Reshaping a nanobody against a ParA-family nucleotide-binding protein

The target is a CobQ/CobB/MinD/ParA nucleotide binding domain-containing protein from Pseudomonas, and the sequence below may be one domain of it. The binder is a nanobody, a single antibody domain that reaches its target mainly through three loops, CDR1, CDR2 and CDR3. Both chains are numbered sequentially from their first residue.

Target sequence: MKQVSKSVFNRKSIIIHNDKGGVGKSTVTINLTEAIRRATGLEDYLVVDTDPQETVNDYYDERDELGLDTPEYIARKSAILSYVQKVAHKHSFIMFDTQGADGSSSREIMTFADYMIVPVNTSGIVVNKLESLLDKVALAKANNPNMTVFIVFNMVAKSCKSLLKTYRKGVQEILDNLLAKYETNSVEAKIHICESYISHKPALYDEMVKGRNIFELAEGKSLDPRLEYEALLAEISEIVSLEMEVAA

Starting nanobody: QVQLVESGGGLVQAGGSLRLSCAASGAKIGLPFMTWFRQAPGKEREFVAAVSWSGEYKTYLPSVKGRFTISRDNAKNTVYLQMSSLKPEDTAVYYCGGARSGYLGLSGNPDYWGQGTQVTVSS

Predicted starting complex, target first:
Amino acid sequence: MKQVSKSVFNRKSIIIHNDKGGVGKSTVTINLTEAIRRATGLEDYLVVDTDPQETVNDYYDERDELGLDTPEYIARKSAILSYVQKVAHKHSFIMFDTQGADGSSSREIMTFADYMIVPVNTSGIVVNKLESLLDKVALAKANNPNMTVFIVFNMVAKSCKSLLKTYRKGVQEILDNLLAKYETNSVEAKIHICESYISHKPALYDEMVKGRNIFELAEGKSLDPRLEYEALLAEISEIVSLEMEVAA
Amino acid sequence: QVQLVESGGGLVQAGGSLRLSCAASGAKIGLPFMTWFRQAPGKEREFVAAVSWSGEYKTYLPSVKGRFTISRDNAKNTVYLQMSSLKPEDTAVYYCGGARSGYLGLSGNPDYWGQGTQVTVSS
């Protein structure tokens, strides 16, 4: 059993970001947050929904109305820097869900976030759109050099699983070209294209609107969705732990 | 090891100005947010200002907003606090703080602290 070090996530901030809709950001926000709690036992965390649609906030409202264990959560769209400065010491970690390329809140969060998770899907890979996304990632790294970035394939159809190695190479090539203009590379910039991925399972994930997460919905069913999030978390933890050892 | 050294404190009359400096050394990876705190005798340490790596993103204690300006020069690994329109209640030891985590540096619970520099504002 792979272990996830508490120190990787304790006193850290995490942003889930992609400027493109339909990549499953809210689902990743909710389930990765639960994966961290389950693996580390950190309980005093905060979830901040900065998306105008408030999908993550509405999920936790429903969960709270059902009397289920619910973290502290808030919808907040402005003044993020001053808010975090005021409250961060109270929380074991903070998870941010963001929306849209032009969100001032997401730009503020990127200046201080420890980790950025960038979910991408395989059906929306168009060269110029991917270049636009990766250029924004590279710019965010220029404003926060210690941030570790994880690019994660999400909503991966069964038919696309054999192509993931090719997709990763394509993403890496575009990333390398973009980073060259900042006189760096993906290793030095701490930008990782994850081996772990999240499968496309719309029937299962659509049930999340009823206030359940994948760990609750998968009970007594296929373990694939739970194992995928656990593998992603383990991959993040391993990469960050090695970075912490080198920095020490 | 990261080390932070503050300078520029002193005695100044109310309405006057001072510029504090914080020189950072020993970090190969930069400090994403740098923060100034202050502590008056008998009081808890309080946040004053923070600045992002690029210098573009700043946040201030409301009571100093408009009077204090934080800035940084990454080529010199130095952070500044320009204080103007000083008041007796600004009297405190001023501390510079930073962390390899931008979150911790912003939050005011940094890994590294300087020794502090005294600012005294006389009426």

The structures and the outcomes here are computed, not measured: they are plausible predictions from a structural model, and none has been verified.

The site on the target has a greasy center, where Leu81, Val84, Ala88, Phe93, Ile94 and Phe112 lie close to the binder. Around it are polar and charged residues, including Arg11, Lys12, Arg107 and Asp114, and a loop running from Asn143 to Asn146. In the starting model, CDR3 covers much of the greasy center with Tyr103 and Leu106, while CDR1 and CDR2 reach toward the loop and Arg107's helix.

Each candidate below changes the working design, meaning the best version so far. If a candidate ranks better, its mutations are carried forward; otherwise they are dropped.

1. What do P32Q, F33I and W53F do together? In the starting design, Pro32 in CDR1 rests on the target's Asn146, Phe33 on Leu81, Thr111 and Phe112, and Trp53 in CDR2 on Asn143 and Pro145. The trio is expected to be a stronger binder, and it becomes the working design. Gln32 now hydrogen-bonds to Asn144 and to the backbone of Thr111, Phe53 keeps both of Trp53's contacts, and Ile33 only grazes Phe112. Elsewhere, the binder's Glu56 forms a salt bridge with Arg107. Gln32's polar side chain plausibly suits this polar edge, but the three changes arrive together and none can be credited alone.

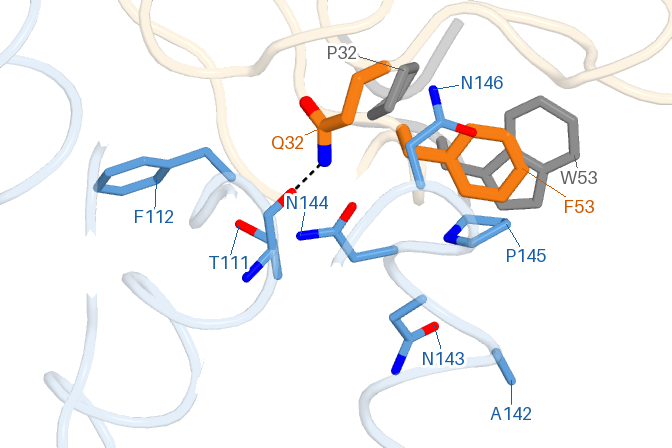
P32Q and W53F beside target residues Asn143, Asn144 and Pro145, with old side chains gray, new ones orange and the target blue. These views use one predicted model apiece and draw its polar contacts as dashes; only those that persist from model to model count as bonds in the text.

2. Can Leu106 in CDR3 become its isomer, L106I? Leu106 packs against the target's Leu81, Val84, Gln85 and Phe112. Predicted affinity is lower, so leucine stays. Ile106 keeps the first three contacts but loses Phe112, and Gln32 loses its hydrogen bond to Asn144. Isoleucine is just as greasy, so the likely problem is its shape, which branches closer to the backbone.

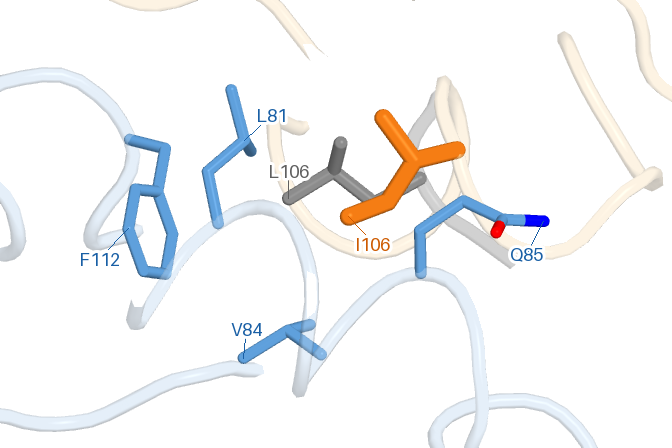
L106I beside target residues Leu81, Val84, Gln85 and Phe112.

3. Does the charge of Arg100 matter, or will R100L serve as well? This CDR3 residue meets the target's Asn146 through a backbone hydrogen bond. Predicted binding is essentially unchanged, and the working design stays as it is. Leu100 makes the same backbone bond, which suggests that the arginine side chain contributes little here.

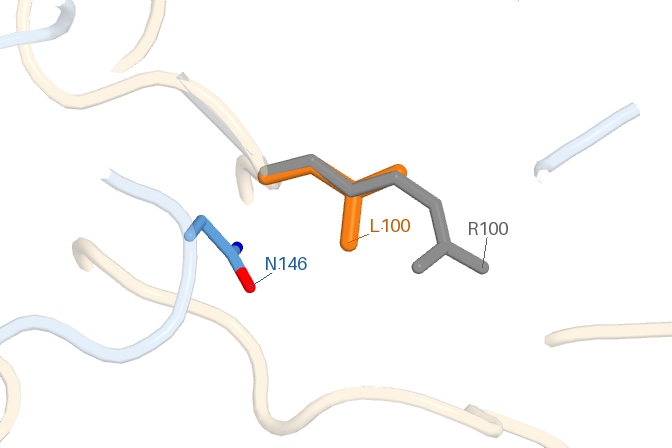
R100L beside target residue Asn146.

4. How much of Tyr103 is needed, if Y103L trades its ring for a smaller greasy side chain? Tyr103 lies against Arg11, Lys12, Ser13, Ala88, Phe93 and Ile94, and its side chain hydrogen-bonds to the backbone of Ala88 and His91. The candidate ranks worse and is set aside. Leu103 loses both hydrogen bonds and its contacts with Ser13 and Phe93, while the neighboring Gly102 loses its backbone bond to Asp114. Leucine is probably too small to cover the surface that the aromatic ring covers.

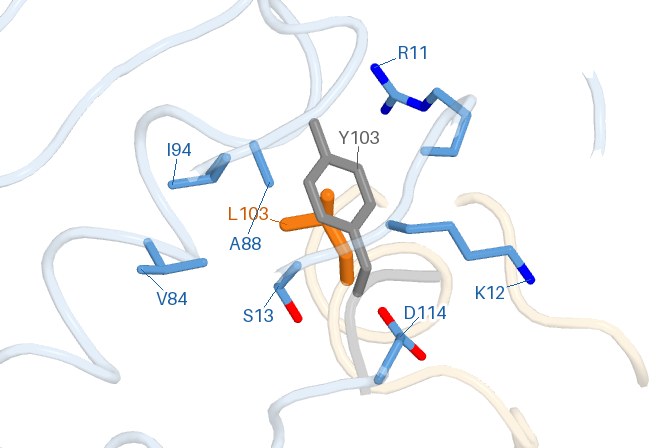
Y103L beside target residues Arg11, Lys12, Ala88 and Ile94.

5. What if the aromatic residues grow, with F53W and Y103W, while L106I is tried alongside them? Phe53 touches Asn143 and Pro145, Tyr103 spans the patch from Arg11 to Ile94, and Leu106 sits among Leu81, Val84, Gln85 and Phe112. This combination is predicted to weaken binding by a large margin. Trp53 gains a hydrogen bond to the backbone of Ala142, but Trp103 merely brushes Ala88 and Phe112, Ile106 has no lasting contact, and the salt bridge from Glu56 to Arg107 is gone. Tryptophan may be too big for the space at 103, though L106I already ranks worse alone and the shares cannot be separated.

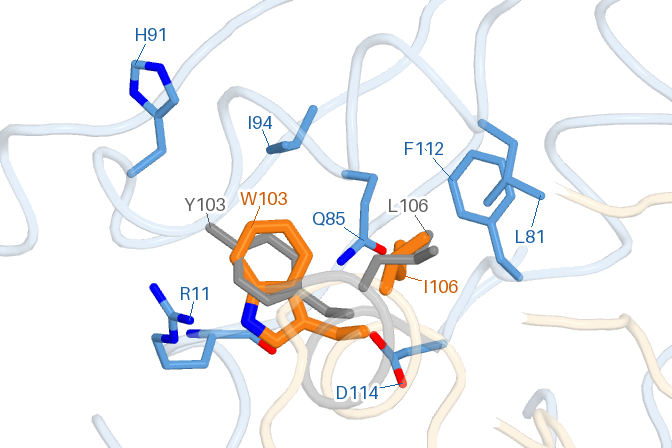
Y103W and L106I beside target residues Arg11, Leu81, Gln85, Ile94 and Phe112.

6. Could a longer, greasier residue help at the edge of CDR2, as in T59M? Thr59 packs on the target's Leu81, Ser82 and Gln85 and hydrogen-bonds to Ser82. The result is a far weaker predicted binder, and threonine remains. Met59 touches only Leu81, and Tyr57 loses its hydrogen bond to Arg107. Methionine has no hydroxyl group with which to replace the bond to Ser82, which probably accounts for part of the loss.

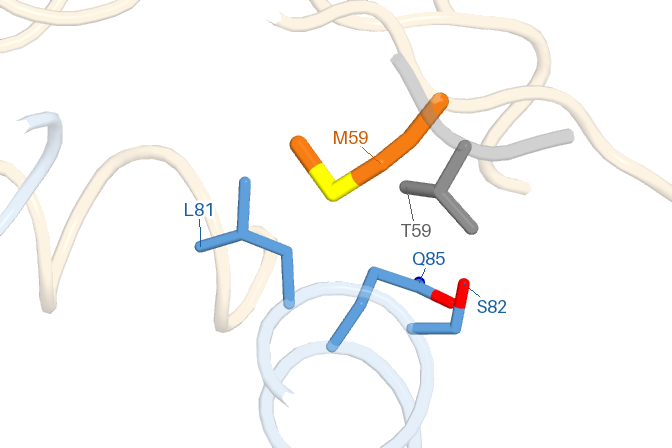
T59M beside target residues Leu81, Ser82 and Gln85.

7. What does the hydroxyl group of Tyr103 contribute, if Y103F removes it and keeps the ring? That hydroxyl accounts for the side chain's hydrogen bonds to the backbone of Ala88 and His91. Predicted affinity is higher without it, and Phe103 joins the working design. The ring still packs on Arg11, Lys12, Ser13, Ala88, Phe93 and Ile94, while both hydrogen bonds disappear. One inference is that burying a polar group here costs more than its bonds return.

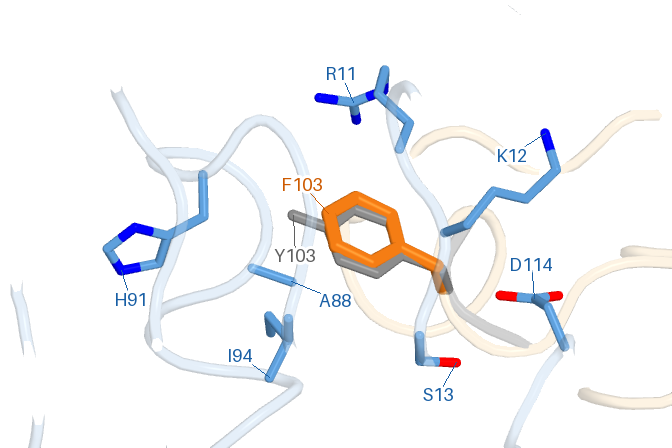
Y103F beside target residues Arg11, Ala88, His91 and Ile94.

8. Will the same position accept proline, F103P? Phe103 now holds the broad greasy contact just described. Predicted binding is sharply reduced, and the model no longer settles on a clear placement for the binder. Proline lacks the ring and stiffens the backbone, either of which could disturb this loop.

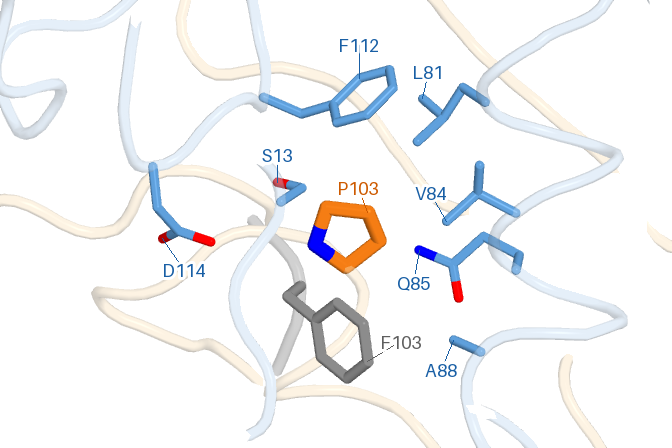
F103P beside target residues Ser13, Ala88, Phe112 and Asp114.

9. Does L106I fare differently now that Phe103 is its neighbor? Leu106 still packs on Leu81, Val84, Gln85 and Phe112. This time the candidate ranks far worse, and leucine is retained. Ile106 touches the same four residues, so the contacts do not explain the size of the drop.

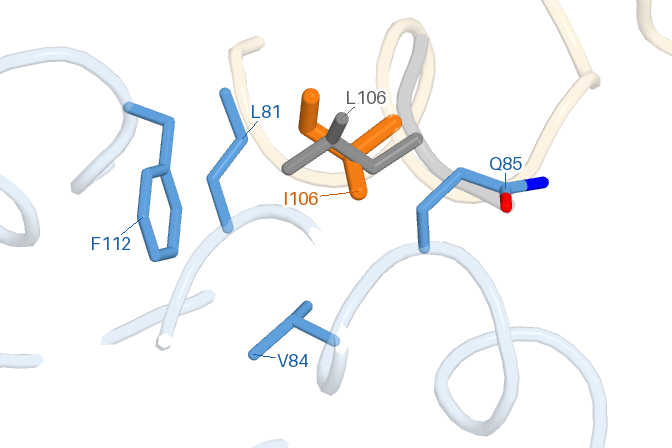
L106I, with Phe103 in place, beside target residues Leu81, Val84, Gln85 and Phe112.

10. What if S52A and F53I trim CDR2 while L106I is made in CDR3? Ser52 only grazes Thr111, Phe53 rests on Asn143 and Pro145, and Leu106 keeps its four partners. The trio is expected to be a much weaker binder. Ala52 changes little in contact, Ile53 loses Asn143, and Ile106 again touches all four residues. Since L106I alone already ranks far worse in this design, the effect of the CDR2 changes remains unclear.

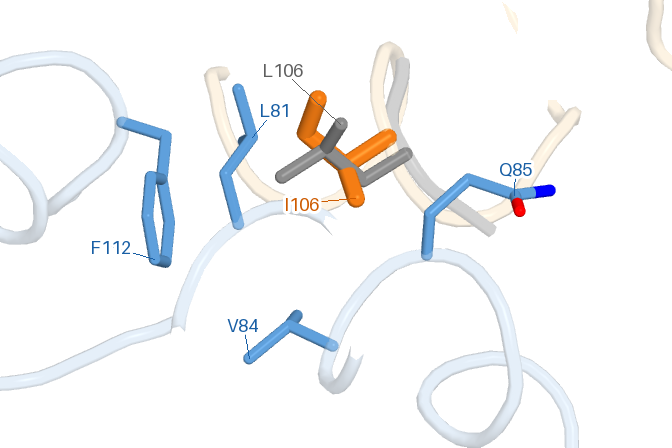
L106I, from the set with S52A and F53I, beside target residues Leu81, Val84, Gln85 and Phe112.

11. Is there room for a side chain at Gly102, as G102H would require? This glycine's backbone hydrogen-bonds to the target's Asp114. The mutation is predicted to weaken binding severely, and the modelled placement becomes unreliable. Glycine has no side chain, so the likely trouble is simply the bulk of the histidine.

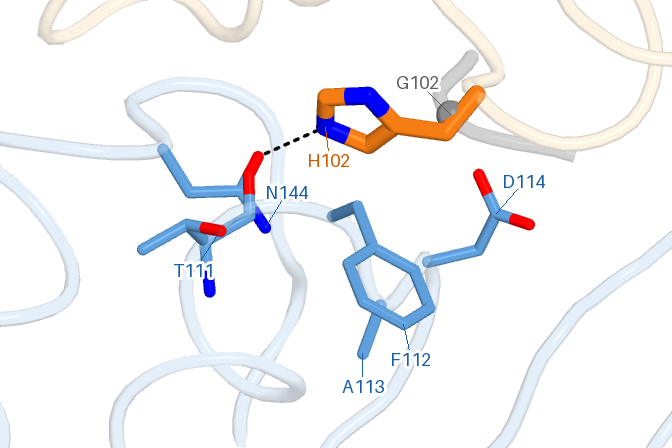
G102H beside target residues Thr111, Phe112, Asp114 and Asn144.

12. Can L104F turn a bystander into a contact? Leu104 in CDR3 scarcely meets Arg11. Despite new packing on Arg11, Lys12, Ala88, Phe93 and Ile94, the candidate ranks far worse. Those are residues that Phe103 already covers, so a second ring may crowd the first.

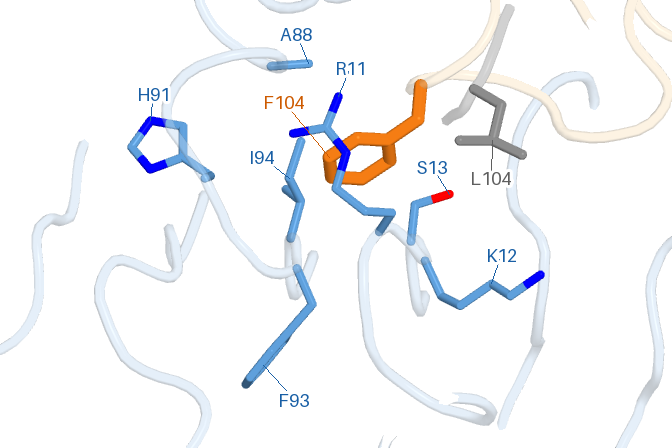
L104F beside target residues Arg11, Lys12, Ala88, Phe93 and Ile94.

13. What happens if Q32P, F53W and F103Y bring back three residues of the starting design? In the working design, Gln32 packs on Asn144, Phe53 on Asn143 and Pro145, and Phe103 on the greasy patch. Predicted affinity is far lower. Pro32 makes only glancing contacts, yet Trp53 gains a bond to the backbone of Ala142 and Tyr103 recovers its two hydrogen bonds. Restoring the buried hydroxyl at 103 may contribute, in keeping with Y103F, but the set does not show how much each change matters.

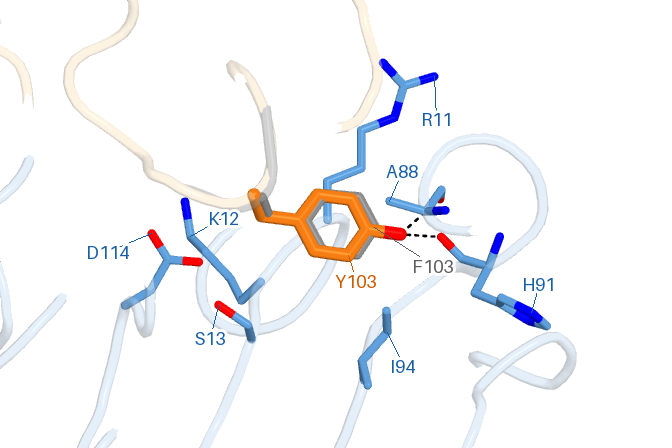
F103Y beside target residues Arg11, Ala88, His91 and Ile94.

14. How does CDR3 take a change of character at three places, R100L, L106K and N109Q? Arg100 offers its backbone bond to Asn146, Leu106 fills its greasy niche, and Asn109 just reaches Arg11. The set is predicted to bind much more weakly, with no dependable placement to interpret. A charged lysine is a poor match for Leu81, Val84 and Phe112, which makes L106K a reasonable suspect but not a proven one.

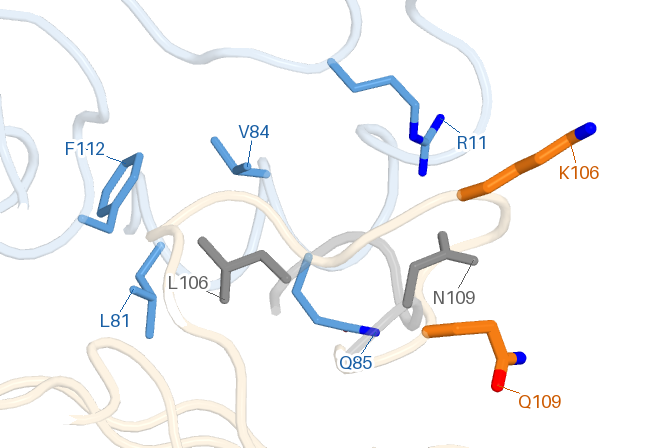
L106K and N109Q, laid onto the earlier design's pose, beside target residues Arg11, Leu81, Val84 and Phe112.

15. Can F53Y and S54K add polarity near the asparagine loop while G102L fills out CDR3? Phe53 packs on Asn143 and Pro145, Ser54 on Asn143, and Gly102 holds Asp114 through its backbone. Predicted binding is greatly reduced, and again the model finds no trustworthy arrangement. Added bulk at 102 is one possible cause, but the CDR2 changes cannot be cleared.

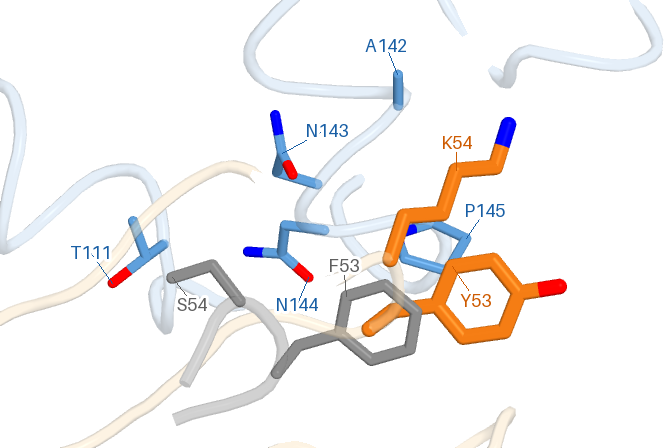
F53Y and S54K beside target residues Ala142, Asn143, Asn144 and Pro145.

16. Does one extra methyl group matter at Ser52, as in S52T? Ser52 has only a slight contact with Thr111. The candidate ranks better and becomes the working design. Thr52 packs on both Leu81 and Thr111, and Phe103 gains a backbone hydrogen bond to Asp114. The added methyl group probably fills a small space that serine leaves open.

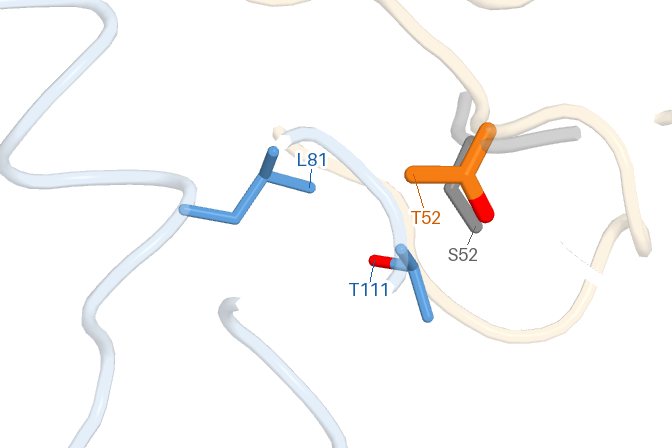
S52T beside target residues Leu81 and Thr111.

17. Can that position go larger still, with T52L, while G102W and L104E alter CDR3? Thr52 packs on Leu81 and Thr111, Gly102 bonds to Asp114 through its backbone, and Leu104 lightly touches Arg11. The trio is expected to be a far weaker binder, and no clear placement emerges. Tryptophan's bulk at 102 is a likely contributor, though the three changes are not separated.

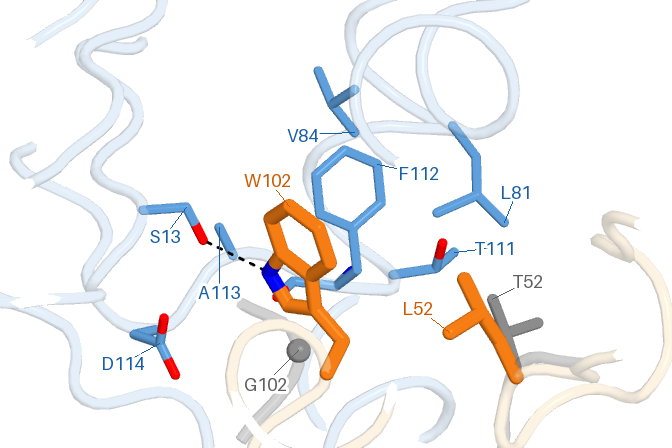
T52L and G102W beside target residues Leu81, Thr111, Phe112 and Asp114.

The best design overall is therefore the one reached with S52T. It carries P32Q, F33I, S52T, W53F and Y103F, and its predicted affinity is far higher than that of the starting nanobody.

Final nanobody: QVQLVESGGGLVQAGGSLRLSCAASGAKIGLQIMTWFRQAPGKEREFVAAVTFSGEYKTYLPSVKGRFTISRDNAKNTVYLQMSSLKPEDTAVYYCGGARSGFLGLSGNPDYWGQGTQVTVSS

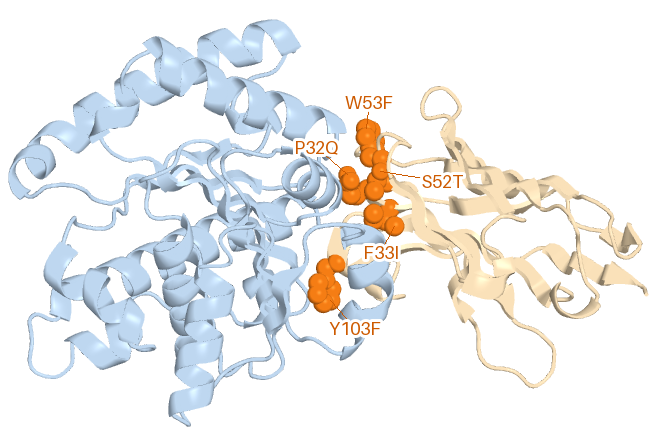
The whole final complex, with the target pale blue, the binder pale orange and the side chains that differ from the start shown as orange spheres.

What does this target want from a binder? The predictions favor a flat aromatic side chain without a hydroxyl at 103, set against Ala88, Phe93 and Ile94: phenylalanine ranks above tyrosine, and tyrosine above leucine. Position 106 calls for leucine specifically, since isoleucine ranks worse even when its contacts look the same. Small hydroxyl residues suit CDR2, with threonine at 52 against Leu81 and Thr111, and threonine at 59 bonded to Ser82. Gly102 is best left bare, as histidine fails there alone and larger residues fail in combination. Gln32 and Phe53 appear to suit the loop from Thr111 to Pro145, but they were never tested singly. Glu56 and Tyr57 give Arg107 a charged and a polar partner, although neither was varied. Position 100 seems tolerant, because its contact comes from the backbone. The predictions advise against proline at 103, extra bulk at 102 or 104, and, more tentatively, charge at 106. They also caution against counting contacts: L104F adds several and still ranks far worse.